The target was 2-oxo-4-hydroxy-4-carboxy-5-ureidoimidazoline decarboxylase from Pseudomonadota.

Target sequence: MSVVEALNGLPREAFVARLAAIYEHSPWVAERSFEARPFASLEALHAAMQGSMLAATADEQMALIRAHPELAGRLAAAQLTEHSRAEQAGSGLDRVSAEERARMQALNDRYREKFGFPFIVAVKGLGWSGIIERMEARLPNTREAEVATALEQIGRIARFRLEALAS

Starting minibinder sequence: QSSLMNQAQKEEFYEEFRELLRNYKESGEDEEEFRREFRRLLEEKGILQHFSEGSFEFLFNLAVLMVGNEYALEEFRRELLQ

Co-folded model of the target and the binder:
Amino acid sequence: MSVVEALNGLPREAFVARLAAIYEHSPWVAERSFEARPFASLEALHAAMQGSMLAATADEQMALIRAHPELAGRLAAAQLTEHSRAEQAGSGLDRVSAEERARMQALNDRYREKFGFPFIVAVKGLGWSGIIERMEARLPNTREAEVATALEQIGRIARFRLEALAS
Amino acid sequence: QSSLMNQAQKEEFYEEFRELLRNYKESGEDEEEFRREFRRLLEEKGILQHFSEGSFEFLFNLAVLMVGNEYALEEFRRELLQ
């Protein structure tokens, strides 16, 4: 029985509990997606959850964004808790100069100070230079643009989390 | 499971890691000594073998970014222990 088939058969509370980690501290995403059952595929499930997230109020979306941990802390914790994430993060990684580390730290601090929420990026396939490049490109954006981008990235992270749940 | 450490091991790791960061900050910030001590910590916890040289360096550089950054360290703790 696939994860999707199992989810289609669960009572509401069990469905929400099974999907609770997909959107950070935001079980309401799963709660509001329950009525879209039956899901034909993992893609359909993801689309329904993303639709629920995007239809939410601005306050709910901001709470979701702010529930995401700081990039450095989140990445470090992932390296220590999941083998597959350690392998992903190891791809394309090289020694980082002290200068590059200082630049990432400064960019992260400036981002949080400017926007009032954490820098969110789906990091699969990125190395240090890829992360810095994205931080530099996004720092000049408007707050409205960065809220939209954060929600986009949360959706991509959710897709990876659903794929992990299904595997 | 997919986790490298159980909950008790994670709590022990966090306390030792926090102390390592403090010692590094207080003892003159010798990055090569910090790297050796951090590698030793992973080895002592039985998890070093799960890291390639590249993934170790990635994790080490994230650890350096948490030195003196109590907000990042608290987020790390929360994510690790959840």

All structures and outcomes described here were predicted computationally, and none was measured in an experiment.

The first mutant, L4I/F58L/L62V, ranked worse than the starting design. Originally, binder L4 lay against target L80 and H83, while on helix 3, F58 touched target L75, Q79 and L93, and L62 covered target A72, L75 and A76. The mutant could not be placed reliably on the target. Shrinking two helix 3 side chains may have loosened the packing, but the three mutations were not separated.

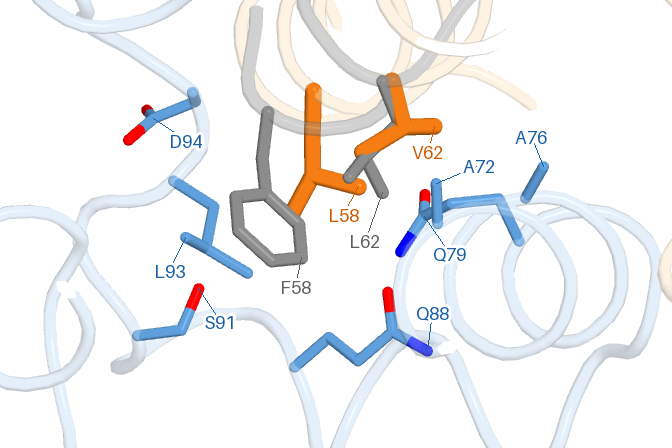
F58L and L62V near target A72, A76, Q79 and L93, with old side chains in gray, new ones in orange and target residues in blue. Here and below, any dashes link polar atoms that lie close in one sampled model; the discussion ignores those that don't recur across predictions.

With V64L, predicted binding was far stronger. Both valine and leucine at this helix 3 position rested against target R101, and the longer leucine may have fitted the aliphatic part of the arginine better. Nearby packing also shifted: binder F58 reached target I131, binder L62 met target W128, and binder M66 met target A72. Binder F58 and Y71 ceased to pack against target L93 and R112, respectively. This mutant became the current lead.

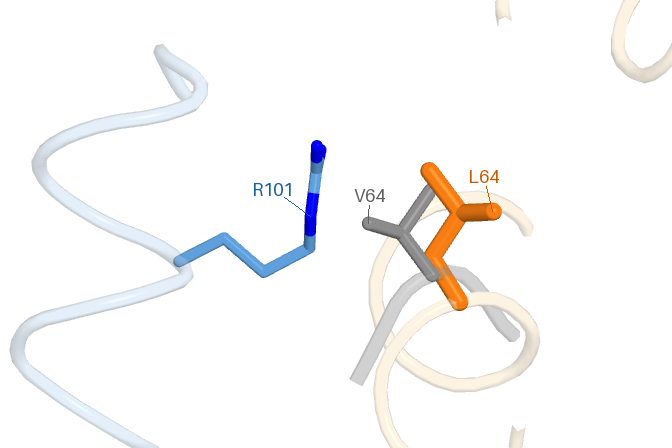
V64L beside target R101.

N61I sharply decreased predicted affinity. In the current lead, this helix 3 asparagine lay against target V96, R101 and W128 and formed a hydrogen bond with the arginine. An isoleucine side chain cannot form that bond, and its branched shape may have fitted poorly. Both explanations remained inferences, since the mutant had no dependable binding mode.

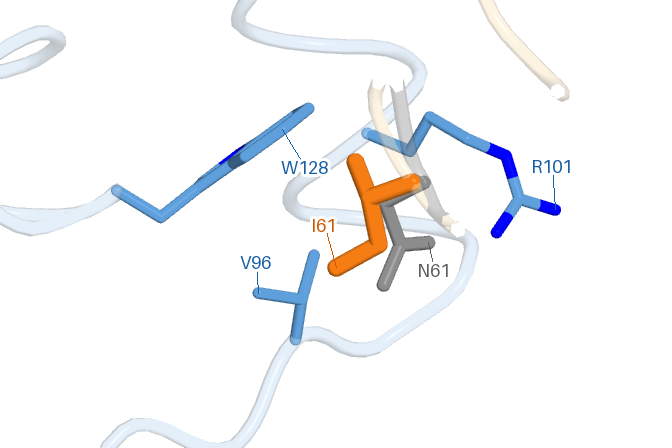
N61I overlaid on the earlier design's pose, with target V96, R101 and W128.

The M66K mutant ranked far worse than the current lead. The methionine, on helix 3, had contacted target A72, whereas no convincing complex emerged with lysine. Although the two side chains are similarly long and flexible, lysine probably brought a charge to a nonpolar patch that could not compensate for it.

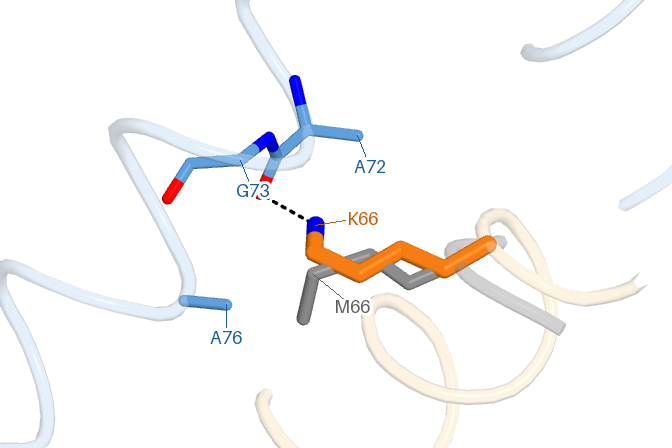
M66K near target A72, G73 and A76.

Predicted binding was much weaker for E31I/F58Q/Y71R. In the current lead, E31 on helix 2 formed a salt bridge with target R101, F58 packed among target Q79, A89, G127, W128 and I131, and Y71 on helix 4 lay against target E70. The mutations thus removed a complementary charge and two aromatic rings at once. The position of the mutant on the target was uncertain, and no single mutation could be held responsible.

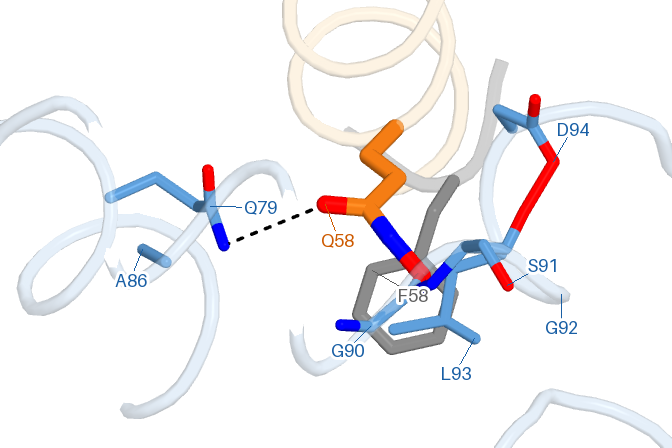
F58Q with target Q79, A86 and the stretch from G90 to D94.

Combining N61D/Y71Q/F76Q caused a large decrease in predicted affinity. Binder N61 had formed a hydrogen bond with target R101, binder Y71 had touched target E70, and F76 on helix 4 had covered target G73, A76, A77 and L80. Glycine and alanine leave a shallow nonpolar surface that suits a phenyl ring, so glutamine was plausibly a poor substitute. Its share of the loss was unresolved, and the new contacts could not be modelled with confidence.

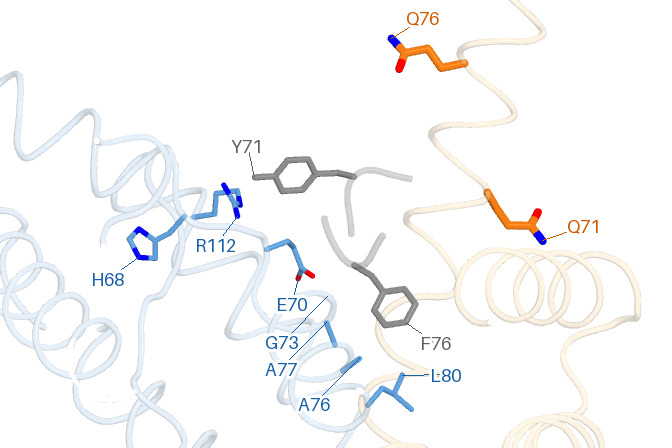
F76Q and Y71Q superimposed on the earlier design's pose, near target E70, G73, A76, A77, L80 and R112.

L4F left predicted binding essentially unchanged. In this binder loop, leucine had touched target L80 and H83, while phenylalanine touched target L80 and R85. Binder H50 also lost its contact with target H83. The larger side chain appeared to exchange one patch of packing for another, and the current lead kept its leucine.

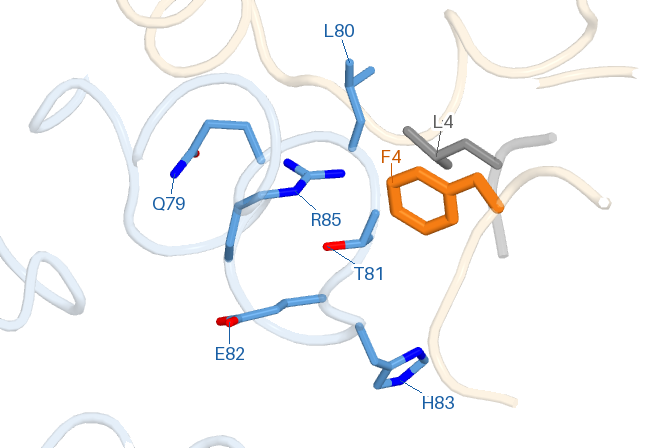
L4F beside target L80, H83 and R85.

The next mutant, L59H, ranked far worse. From helix 3, the leucine had packed against target A76, Q79 and L80, sharing part of the surface covered by binder F76. No reliable bound arrangement was found with histidine. Its polar, planar ring was probably ill suited to a site where shedding water would bring little hydrogen bonding in return.

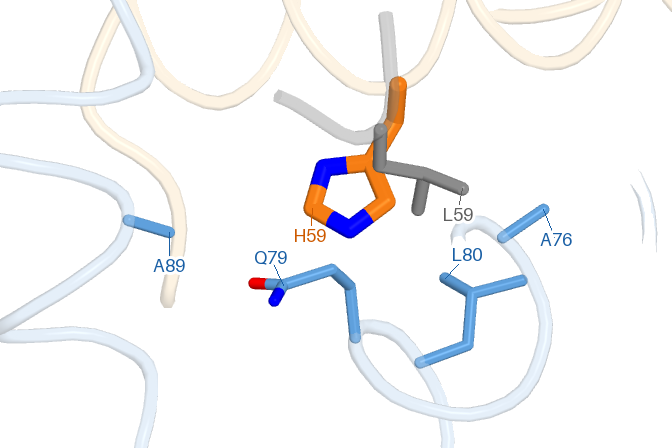
L59H with target A76, Q79, L80 and A89.

Predicted affinity increased with S3H/E53Y/A72K. Binder S3 had only grazed target T81, and histidine made no persistent contact. On helix 3, E53 had lacked a stable partner, whereas tyrosine lay against target D94. On helix 4, both alanine and lysine at position 72 touched target E70, but lysine offered a complementary charge. Elsewhere, binder L65 lost contact with target M104. The added packing or the charge pairing could have explained the gain, although neither was isolated. All three mutations were carried into the current lead.

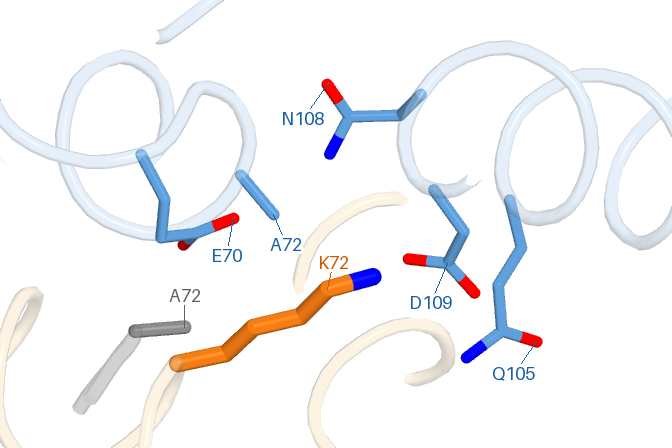
Binder A72K near target E70, A72, Q105, N108 and D109.

E75L weakened predicted binding. The glutamate on helix 4 had contacted target P69 and E70, and leucine retained only the latter contact. Losing the proline contact, or placing a nonpolar group beside an acidic target loop, may have accounted for the decline. Glutamate was retained despite having an acidic neighbour on the target.

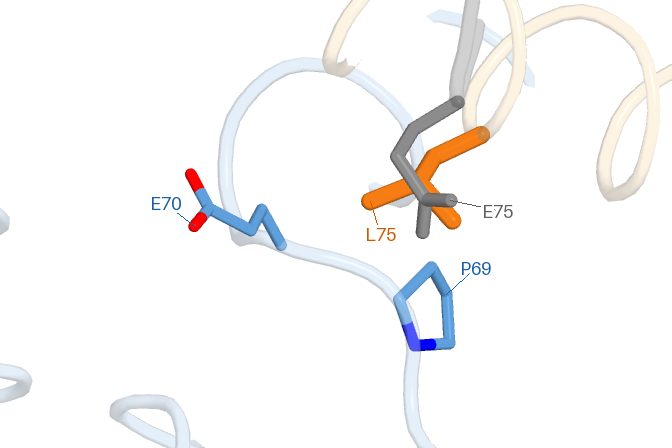
E75L beside target P69 and E70.

The E79A mutant ranked better than the current lead. This helix 4 glutamate had packed against target P69 while holding its negative charge close to target E24. Alanine preserved the proline contact and presumably relieved the repulsion. In addition, the neighbouring binder R78 gained packing against target P69 and a hydrogen bond to the backbone of target A67, a bond also seen in the starting design. E79A was added to the current lead.

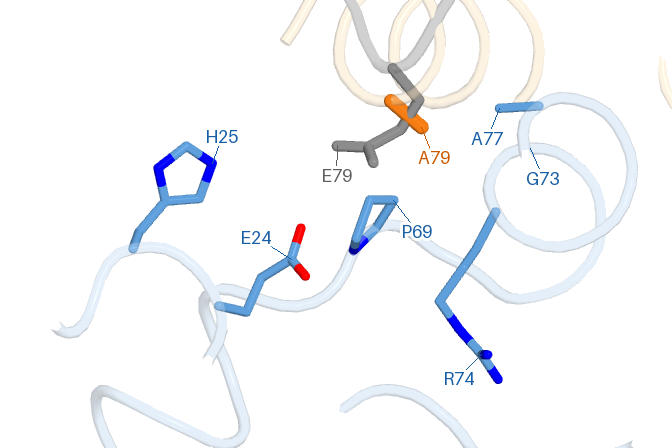
E79A near target E24, H25, P69 and R74.

For L20I/R35A/F58I, predicted affinity decreased greatly. Position 20 on helix 1 made no lasting target contact with either residue, and R35A on helix 2 removed a positive charge near target R95. Binder F58 had packed against target Q79, A89, W128 and I131, whereas isoleucine met target Q79, Q88, L93 and D94. Binder I47 gained a contact with target L80, but binder F51 and L62 parted from target Q79 and A72, respectively, and a salt bridge between binder K72 and target E70 disappeared. Loss of aromatic packing at position 58 was a plausible cause, though effects of the other two mutations could not be excluded.

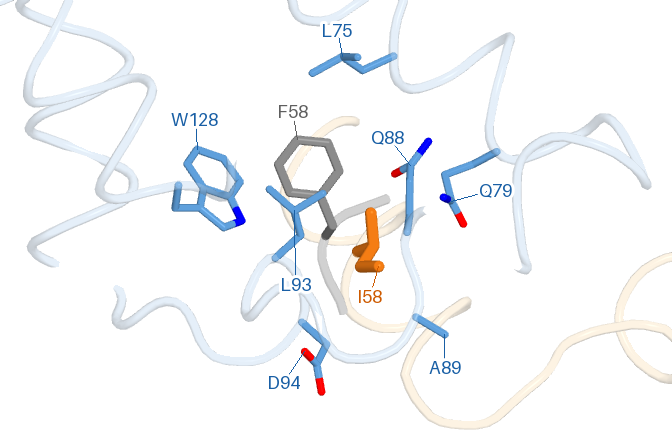
F58I among target Q79, Q88, A89, L93, D94 and W128.

F13I/H50Y/F76Q gave far weaker predicted binding. In the current lead, F13 on helix 1 and F76 on helix 4 both contacted target L80, with the latter also covering target G73, A76 and A77, while the binder loop residue H50 rested on target H83. The mutant yielded no trustworthy complex. Reduced packing around target L80 may have contributed, but the effects of the three mutations were confounded.

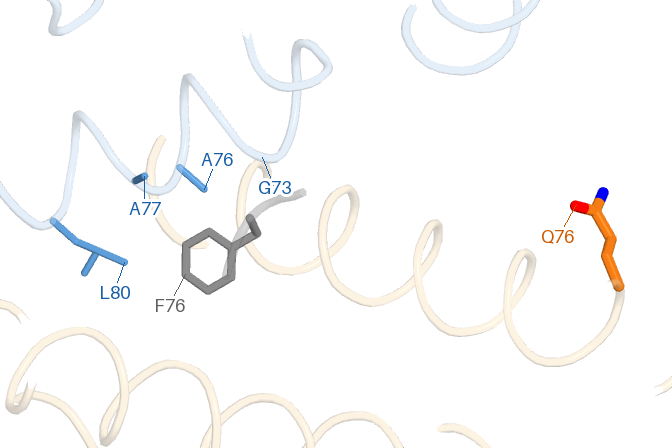
F76Q placed on the earlier design's pose, with target G73, A76, A77 and L80.

The single mutant F76K ranked far worse. It replaced the ring lying over target G73, A76, A77 and L80 with a flexible, charged chain, and its binding geometry was left undefined. Here the loss could be assigned to position 76 alone, which suggested a need for nonpolar coverage and agreed with both mutants containing F76Q.

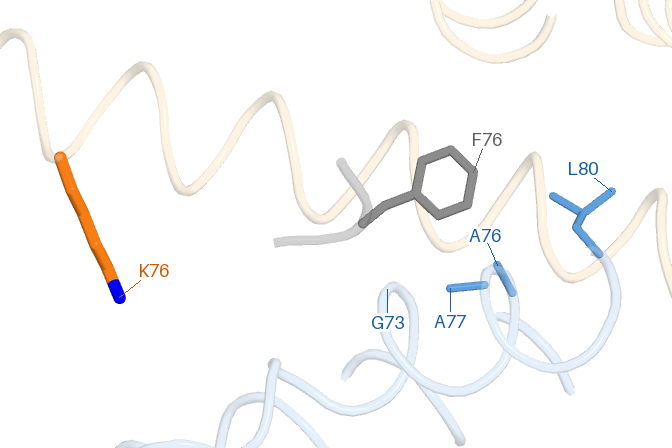
F76K overlaid on the earlier design's pose, against target G73, A76, A77 and L80.

Predicted affinity was about the same after L62I. Isoleucine contacted target A72, L75, A76 and W128, just as leucine had, so the site appeared to tolerate different branching when size and hydrophobicity were preserved. The smaller valine had been tried only alongside other mutations, leaving its own effect unknown. The current lead retained L62.

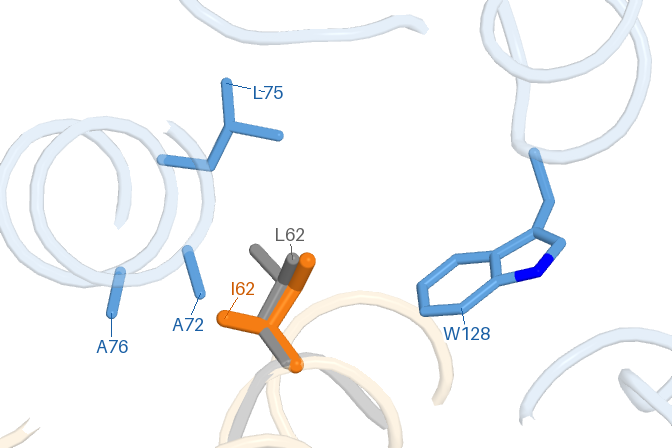
L62I with target A72, L75, A76 and W128.

A79D made predicted binding much weaker. Aspartate, like alanine, touched target P69, but it returned a negative charge to the vicinity of target E24. Binder L65 lost a backbone hydrogen bond to target Q105, binder K72 its salt bridge with target E70, and binder R78 its packing against target P69. Both acidic residues had therefore ranked below alanine at this position, supporting charge repulsion as the explanation.

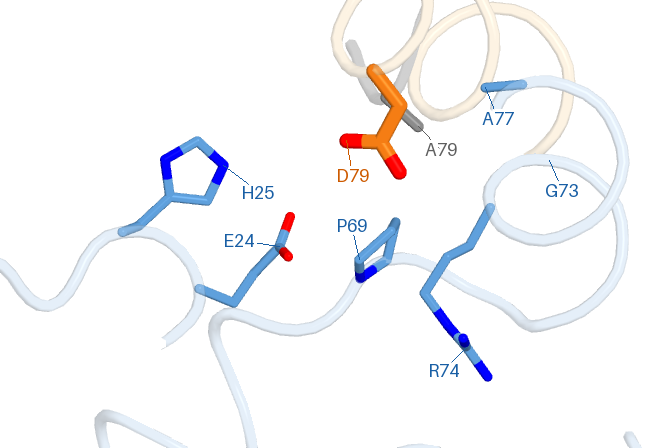
A79D near target E24, H25, P69 and R74.

The best design overall carried S3H/E53Y/V64L/A72K/E79A. It ranked far better than the starting design, and its interface was predicted with confidence.

Final sequence: QSHLMNQAQKEEFYEEFRELLRNYKESGEDEEEFRREFRRLLEEKGILQHFSYGSFEFLFNLALLMVGNEYKLEEFRRALLQ

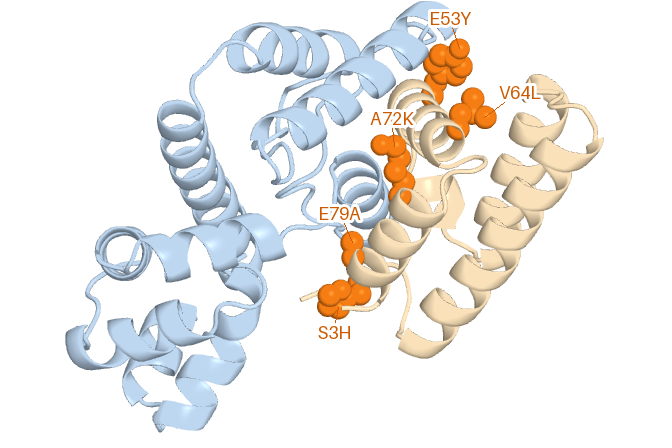
The whole final complex, with the target in pale blue, the binder in pale orange and side chains that differ from the start as orange spheres.

Taken together, the predictions favored a binder whose helices 3 and 4 presented a hydrophobic face to target A72 through L80 and to target W128. Single mutations supported leucine at binder position 59, methionine at 66 and phenylalanine at 76, where the polar or charged replacements were very costly. Position 62 accepted leucine or isoleucine, and position 4 leucine or phenylalanine. Phenylalanine also appeared preferable at 58, although that evidence came only from combined mutations. Around target R101, the predictions favored leucine over valine at binder position 64 and a hydrogen-bonding asparagine over isoleucine at 61.

Near the target's acidic loops, the preferences depended on position. The predictions favored a small, neutral alanine at binder position 79 and argued against any acid there, close to target E24, yet they preferred glutamate to leucine at binder position 75, beside target P69 and E70. Lysine at binder position 72, paired with target E70, and tyrosine at 53, hydrogen-bonded to target R95 in the final model, were favored as part of a group with S3H.